# Mutating a helical minibinder against ribosomal protein uL23

The target was uL23, a protein of the large ribosomal subunit, from Candidatus Micrarchaeota. The site addressed was a lysine-rich surface formed by a helix, the loop leading into it and a neighboring strand.

Target sequence: MSILMYPIGTEKAITEISKDNMITYVVDLDSTKYEIKKEFEKQFNVKVDKVRVINTPKNKKHAFIKLKKEFNASDVAMKLKLV

Starting binder, 85 residues: SEHYRRLKEIKRRVLDIVKDKPKSYAKAIEYGGRNYKSDLELGKGYEEALEYILDNYGDDFSDRDRHRLKKLYDRTDDIIDELEQ

This is the structural model for those sequences.
């Protein structure tokens, strides 16, 4: 099963792209922060600074993926058609 | 401190997982913890060591032990988050 399922494009998540250099993703429930970081770096050819995760009441896992300063989350968001 | 005790336990578990591997694996985690000045610096050192082991030697482990190392990475990162609050 793919670790990165689909990006979240809510108004809050879109604001965080430019404000926090961050992409928000729905990820596989059984994935680890390490796996999410490596898969995101591989798929988008970027370096990740930090992954934070939450499990939602609907039994989904959301990942908040902050990129290193050398990389621009807005560029990734354009590839994902979020902007 | 509680954070130091948790980090020490993480190190012990890493050493247990790598005990039958070349000594360089254990040295990675020992080196990551050298000369730390704070629990935060120790946590960052252990996180780097876990990432290094997983990135460079992950295929040397069973699926179970590789998963255990990934969980220890996540646990270490959680401790770093708490220390940065």
């Amino acid at each position: 099963m793919s670790i990165l399922m689909y990006p979240i494009g809510t108004e809050k998540a879109i604001t965080e792209i430019s404000k926090d250099n961050m992409i928000t993703y729905v990820v596989d429930l059984d994935s680890t922060k390490y796996e999410i970081k490596k898969e995101f770096e591989k798929q988008f050819n970027v370096k990740v600074d930090k992954v934070r995760v939450i499990n939602t009441p609907k039994n989904k896992k959301h990942a908040f993926i902050k990129l290193k300063k050398e990389f621009n989350a807005s560029d990734v968001a354009m590839k994902l058609k979020l902007v | 401190s509680e954070h130091y005790r948790r980090l020490k336990e993480i190190k012990r578990r890493v050493l247990d997982i790598v005990k039958d591997k070349p000594k360089s694996y254990a040295k990675a985690i020992e080196y990551g913890g050298r000369n730390y000045k704070s629990d935060l610096e120790l946590g960052k050192g252990y996180e780097e060591a876990l990432e290094y082991i997983l990135d460079n030697y992950g295929d040397d482990f069973s699926d179970r032990d590789r998963h255990r190392l990934k969980k220890l990475y996540d646990r270490t990162d959680d401790i770093i988050d708490e220390l940065e609050q």

Every structure described here was computed, and every statement about binding was inferred from those models rather than measured.

In the starting model, the binder's third helix placed E51, L54 and D55 against the target helix bearing Y34, K37 and K38. On the binder's fourth helix, K70, Y73 and D74 covered target T32 through E35, while D77, D78 and D81 faced a basic patch of target K33, K50 and R52. Each trial mutated the parent sequence, meaning the best binder so far, and was judged against it.

## Trial 1: D77→S

The mutation D77→S improved predicted binding. In the fourth helix, the aspartate had formed salt bridges with target K33 and K50. Serine hydrogen-bonded to both lysines, still rested against K33 and added a backbone hydrogen bond with K50. A small hydroxyl-bearing side chain may have fitted between the lysines better than a carboxylate. This variant became the parent sequence.

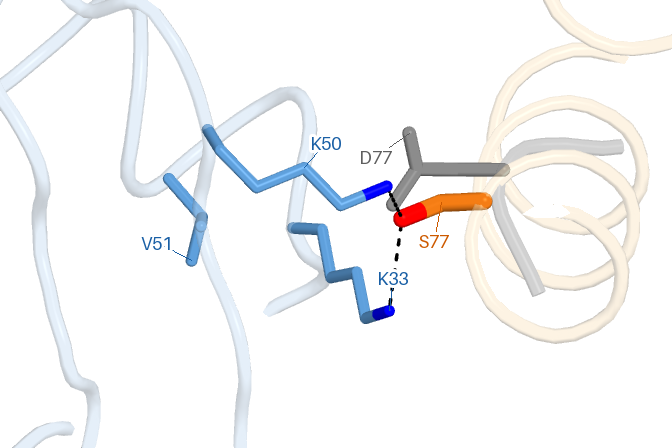
D77→S is shown near target K33, K50 and V51, with the old side chain gray, the new one orange and target residues blue. Here and below, any dashes link polar atoms that lie close in one sampled model; the discussion ignores those that don't recur across predictions.

## Trial 2: Y73→L/D74→T

With Y73→L/D74→T, predicted binding was greatly reduced. Binder Y73 had lain against target K33 and Y34, while D74 had hydrogen-bonded to their backbone. The variant could not be placed reliably on the target. Aspartate suits the exposed amide groups at the start of a helix, and an aromatic ring offers a broad packing surface, so either loss could have been responsible. The pair was discarded.

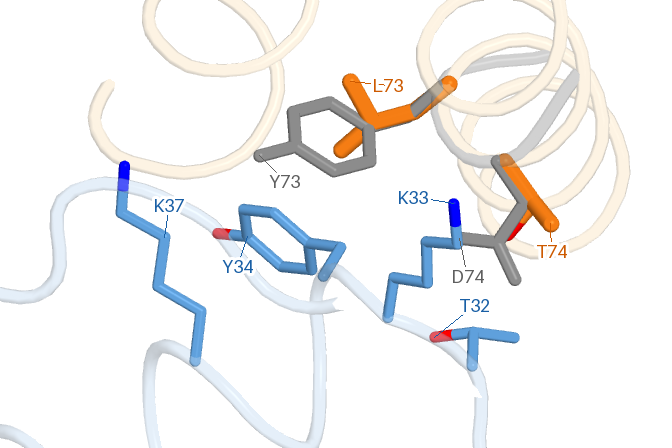
Y73→L/D74→T is overlaid on the parent's pose beside target T32, K33, Y34 and K37.

## Trial 3: Y25→I/H67→R

Introducing Y25→I/H67→R improved predicted binding. Position 25, in the second helix, made no lasting target contact with either side chain. In the fourth helix, H67 had also made none, but arginine reached the backbone of target D30 and formed a salt bridge with E35. Binder S77 meanwhile lost its backbone hydrogen bond with target K50. Arginine's reach may have helped, although its effect was not separated from that of Y25→I. Both mutations were carried forward.

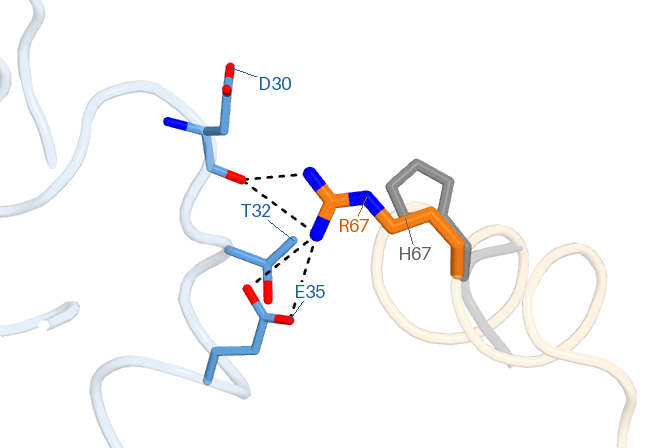
H67→R is shown with target D30, T32 and E35.

## Trial 4: I29→L/A49→L/Y73→F

The combination I29→L/A49→L/Y73→F left predicted binding essentially unchanged. Positions 29 and 49, in the second and third helices, stayed outside the interface. F73 lay against target K33 and Y34 as tyrosine had, suggesting that the hydroxyl was dispensable, and binder S77 regained its backbone bond with target K50. The parent sequence was retained.

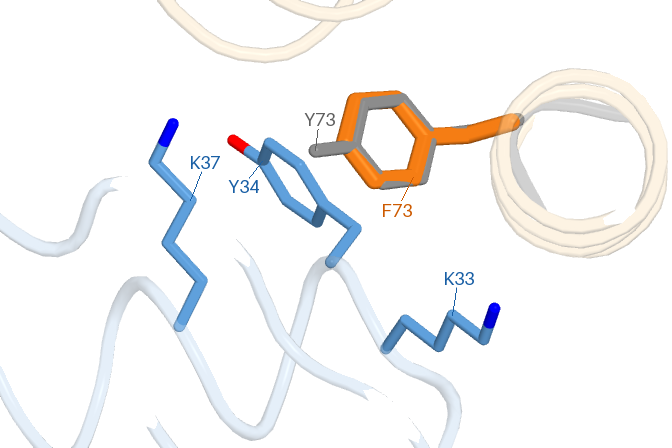
Y73→F is shown with target K33, Y34 and K37.

## Trial 5: E47→R/K70→R/Y73→E

After E47→R/K70→R/Y73→E, predicted binding was sharply reduced, and no dependable model of the complex emerged. E47→R reversed a third-helix charge that had paired with target K50. K70→R altered a side chain fitted against target T32, Y34 and E35, and Y73→E replaced a packing ring with a carboxylate. Any of these could have contributed, and none was kept.

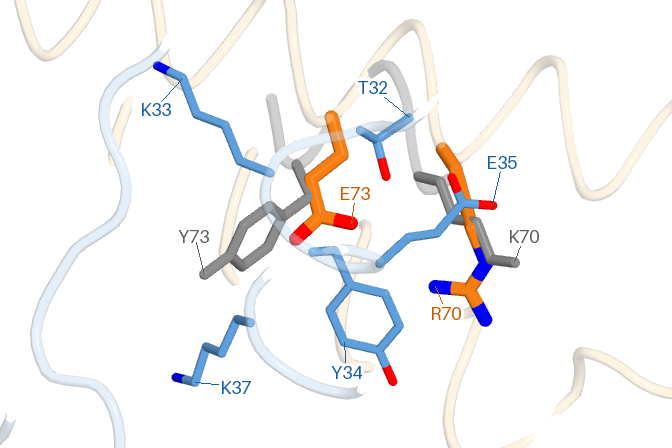
K70→R and Y73→E appear beside target T32, K33, Y34, E35 and K37.

## Trial 6: L54→N/R67→K/E84→L

The mutations L54→N/R67→K/E84→L greatly reduced predicted binding. N54 still touched target Y34, but presented a polar amide where leucine had offered hydrocarbon. K67 did not maintain arginine's contacts with target D30 and E35, and L84, near the end of the fourth helix, gave up a salt bridge with target R52. Elsewhere, binder E51 came close to the like-charged target E41, and binder S77 ceased to pack against target K33. Several losses may have added up, and the variant was dropped.

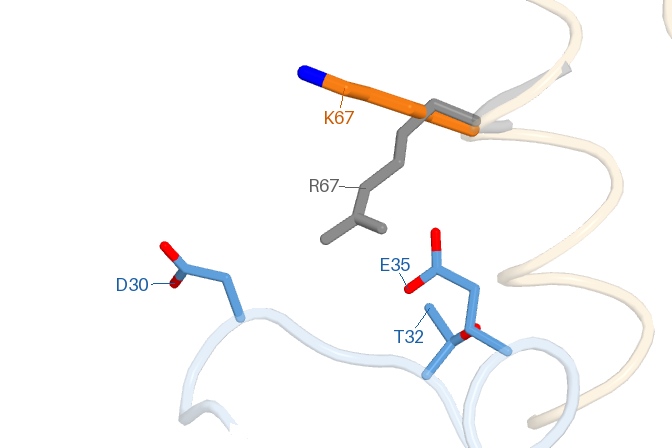
R67→K is shown with target D30, T32 and E35.

## Trial 7: K70→R

On its own, K70→R reduced predicted binding. Like lysine, arginine lay against target T32, Y34 and E35 and formed a salt bridge with E35, so the contacts did not explain the difference. The wider guanidinium group may have fitted this spot less well despite carrying the same charge. Lysine was retained.

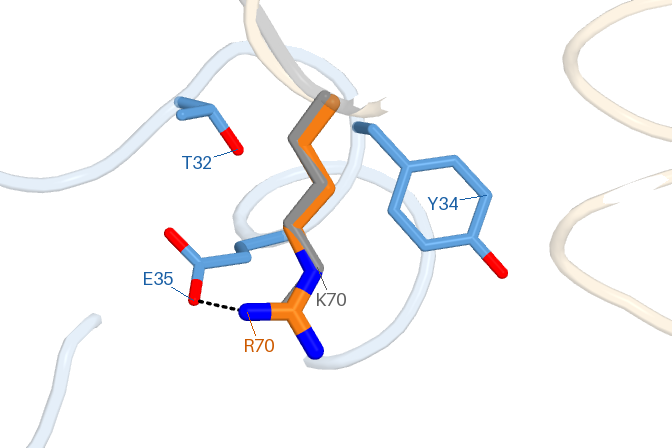
K70→R is shown with target T32, Y34 and E35.

## Trial 8: H3→P

With H3→P, predicted binding was about the same. Neither residue engaged the target from this position in the first helix. Proline usually disrupts helices but is often tolerated in their opening turn, which may have applied here. The mutation was not adopted.

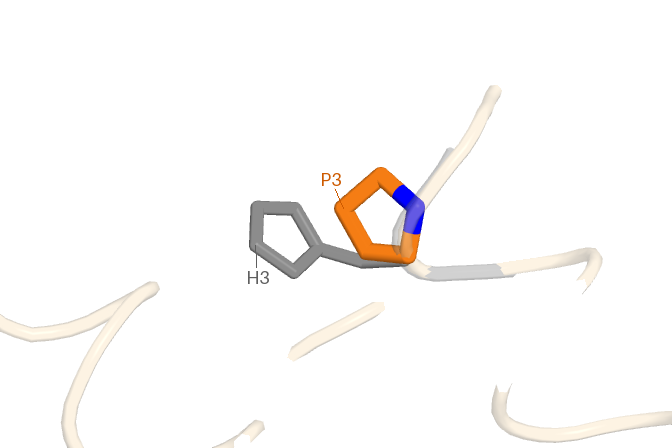
H3→P is shown with no target residue near enough to draw.

## Trial 9: E47→L/L54→M

The third-helix pair E47→L/L54→M reduced predicted binding. Leucine at position 47 removed the salt bridge with target K50. M54 remained against target Y34, but binder D74 lost its hydrogen bond to that tyrosine's backbone. Either the missing charge or altered packing around Y34 could have accounted for the decline, and the parent sequence stood.

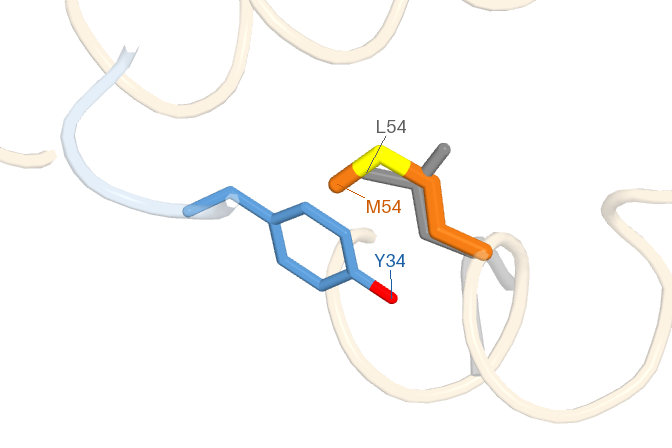
L54→M appears beside target Y34.

## Trial 10: K11→Y

The mutation K11→Y left predicted binding effectively unchanged. This first-helix position had no persistent target contact before or after, which probably explained why exchanging a charge for an aromatic ring mattered so little. It was not carried forward.

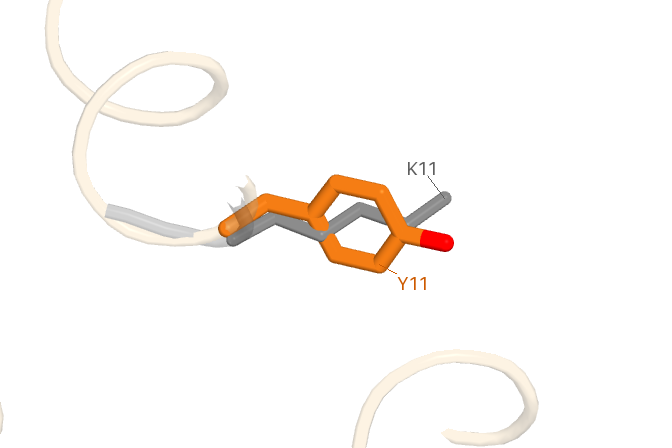
K11→Y is shown without target residues, as none lay close by.

## Trial 11: R67→Q/I80→Q

Following R67→Q/I80→Q, predicted binding was largely unchanged. Q67 only grazed target T32 and E35, giving up arginine's hydrogen bond and salt bridge. Position 80, also in the fourth helix, brushed target K50 with either side chain. Binder E51 approached the like-charged target E41, while binder S77 recovered its backbone bond with K50. Arginine's contacts therefore appeared dispensable, or at least easily offset. Neither mutation was kept.

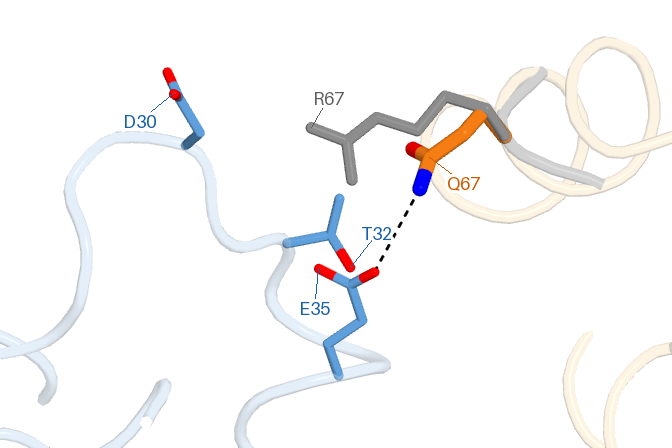
R67→Q is shown with target D30, T32 and E35.

## Trial 12: Y73→F

Tested alone, Y73→F left predicted binding essentially unchanged. Phenylalanine preserved the packing against target K33 and Y34, and the backbone bond between binder S77 and target K50 reappeared. This supported the inference from trial 4 that the ring sufficed without its hydroxyl. The parent sequence kept tyrosine.

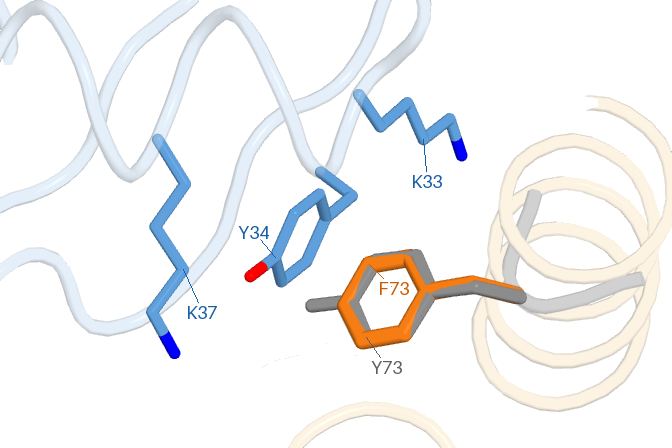
Y73→F appears beside target K33, Y34 and K37.

## Trial 13: D60→E

The mutation D60→E made no appreciable difference to predicted binding. It lengthened an acidic side chain in the third helix, but neither form held a contact with the target. Aspartate was retained.

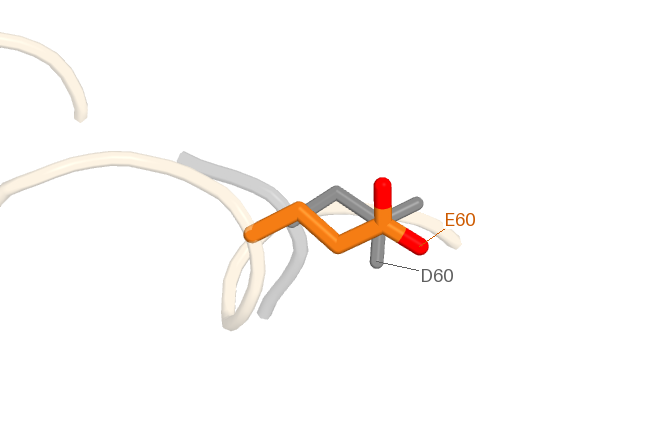
D60→E is shown with no target residue in drawing range.

## Trial 14: I29→E/R34→K/R67→M

Together, I29→E/R34→K/R67→M improved predicted binding. Binder positions 29, in the second helix, and 34, in a loop, remained outside the interface. M67 only skimmed target T32 and E35, abandoning arginine's polar contacts, and binder S77 regained its backbone bond with target K50. That bond had also returned in trials with no gain, so the contacts did not readily explain the result, and no single mutation could be credited. All three entered the parent sequence.

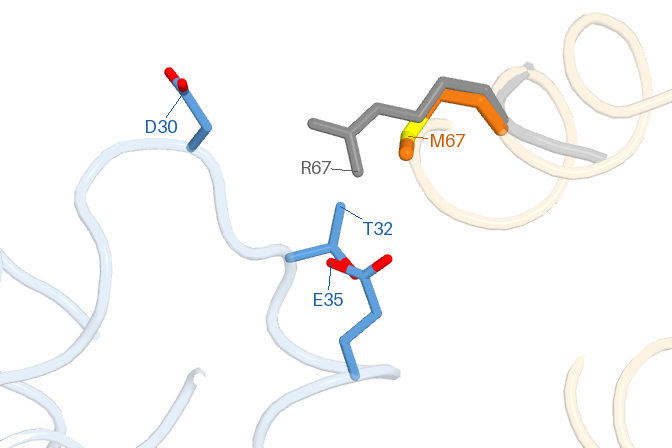
R67→M is shown with target D30, T32 and E35.

## Trial 15: K70→R/D81→Y

With K70→R/D81→Y, predicted binding was greatly reduced. R70 kept lysine's contacts. Y81 still leaned on target R52 but lacked the aspartate's salt bridges with K33, K50 and R52. Binder S77 also lost its hydrogen bonds with target K50, and binder E84 switched its salt bridge from R52 to K50. Because K70→R alone had cost less, albeit in an earlier parent sequence, removing the charge at position 81 probably added to the damage. The pair was rejected.

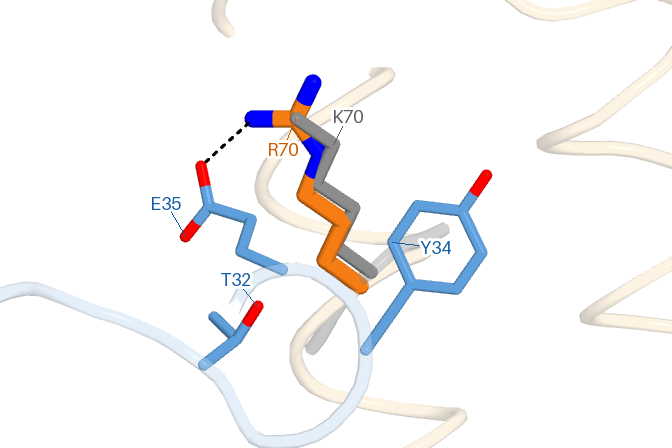
K70→R appears beside target T32, Y34 and E35.

## Trial 16: E51→K/Y73→H/D74→N

The set E51→K/Y73→H/D74→N severely reduced predicted binding and left the binder's placement uncertain. E51→K put a positive charge where glutamate had paired with target K37 and K38, plausibly causing repulsion. Y73→H offered a smaller, more polar ring, and D74→N neutralized the group that had bonded to the backbone of target K33 and Y34. Their separate effects were unresolved, and none was adopted.

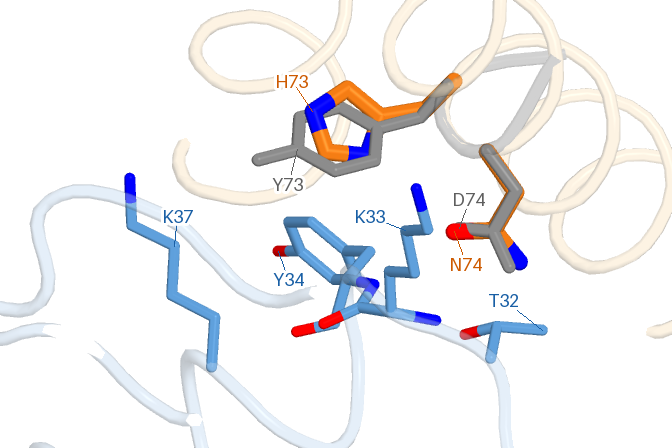
Y73→H and D74→N are shown with target T32, K33, Y34 and K37.

## The resulting design

The best design came from trial 14. It differed from the start by Y25→I/I29→E/R34→K/H67→M/D77→S, had greatly improved predicted binding and formed a confidently modelled interface.

Final binder sequence: SEHYRRLKEIKRRVLDIVKDKPKSIAKAEEYGGKNYKSDLELGKGYEEALEYILDNYGDDFSDRDRMRLKKLYDRTSDIIDELEQ

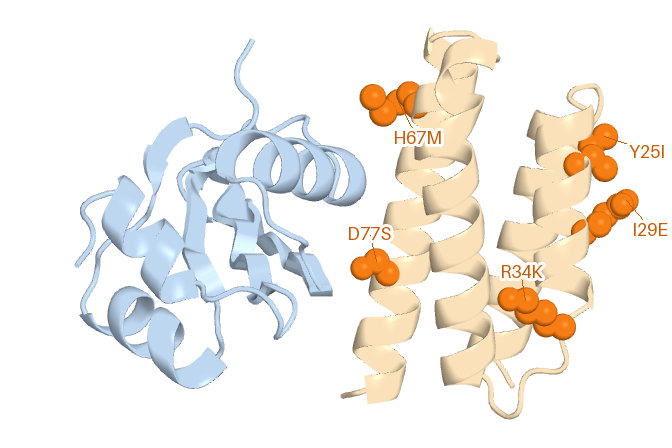
The final complex is shown with the target pale blue, the binder pale orange and side chains that differ from the start as orange spheres.

## What the predictions favored

The predictions favored an acidic binder face opposite the target's basic residues. Binder E51 paired with target K37 and K38, and binder D55 with K38. Further along the site, binder D78, D81 and E84 met the patch of target K33, K50 and R52. Position 77 was an exception, where a small, neutral serine was preferred to aspartate.

Around target Y34, the favored binder residues were leucine at 54, lysine rather than arginine at 70, tyrosine or phenylalanine at 73, and aspartate at 74 to accept backbone hydrogen bonds. Position 67 did not require a salt bridge, and the single mutations away from the interface had little effect.

The predictions disfavored variants that removed or reversed acidic charges facing the target, replaced binder L54 or D74, or gave up the six-membered ring at position 73. Those changes were tested only in combinations, so the case against each was less direct than that against K70→R.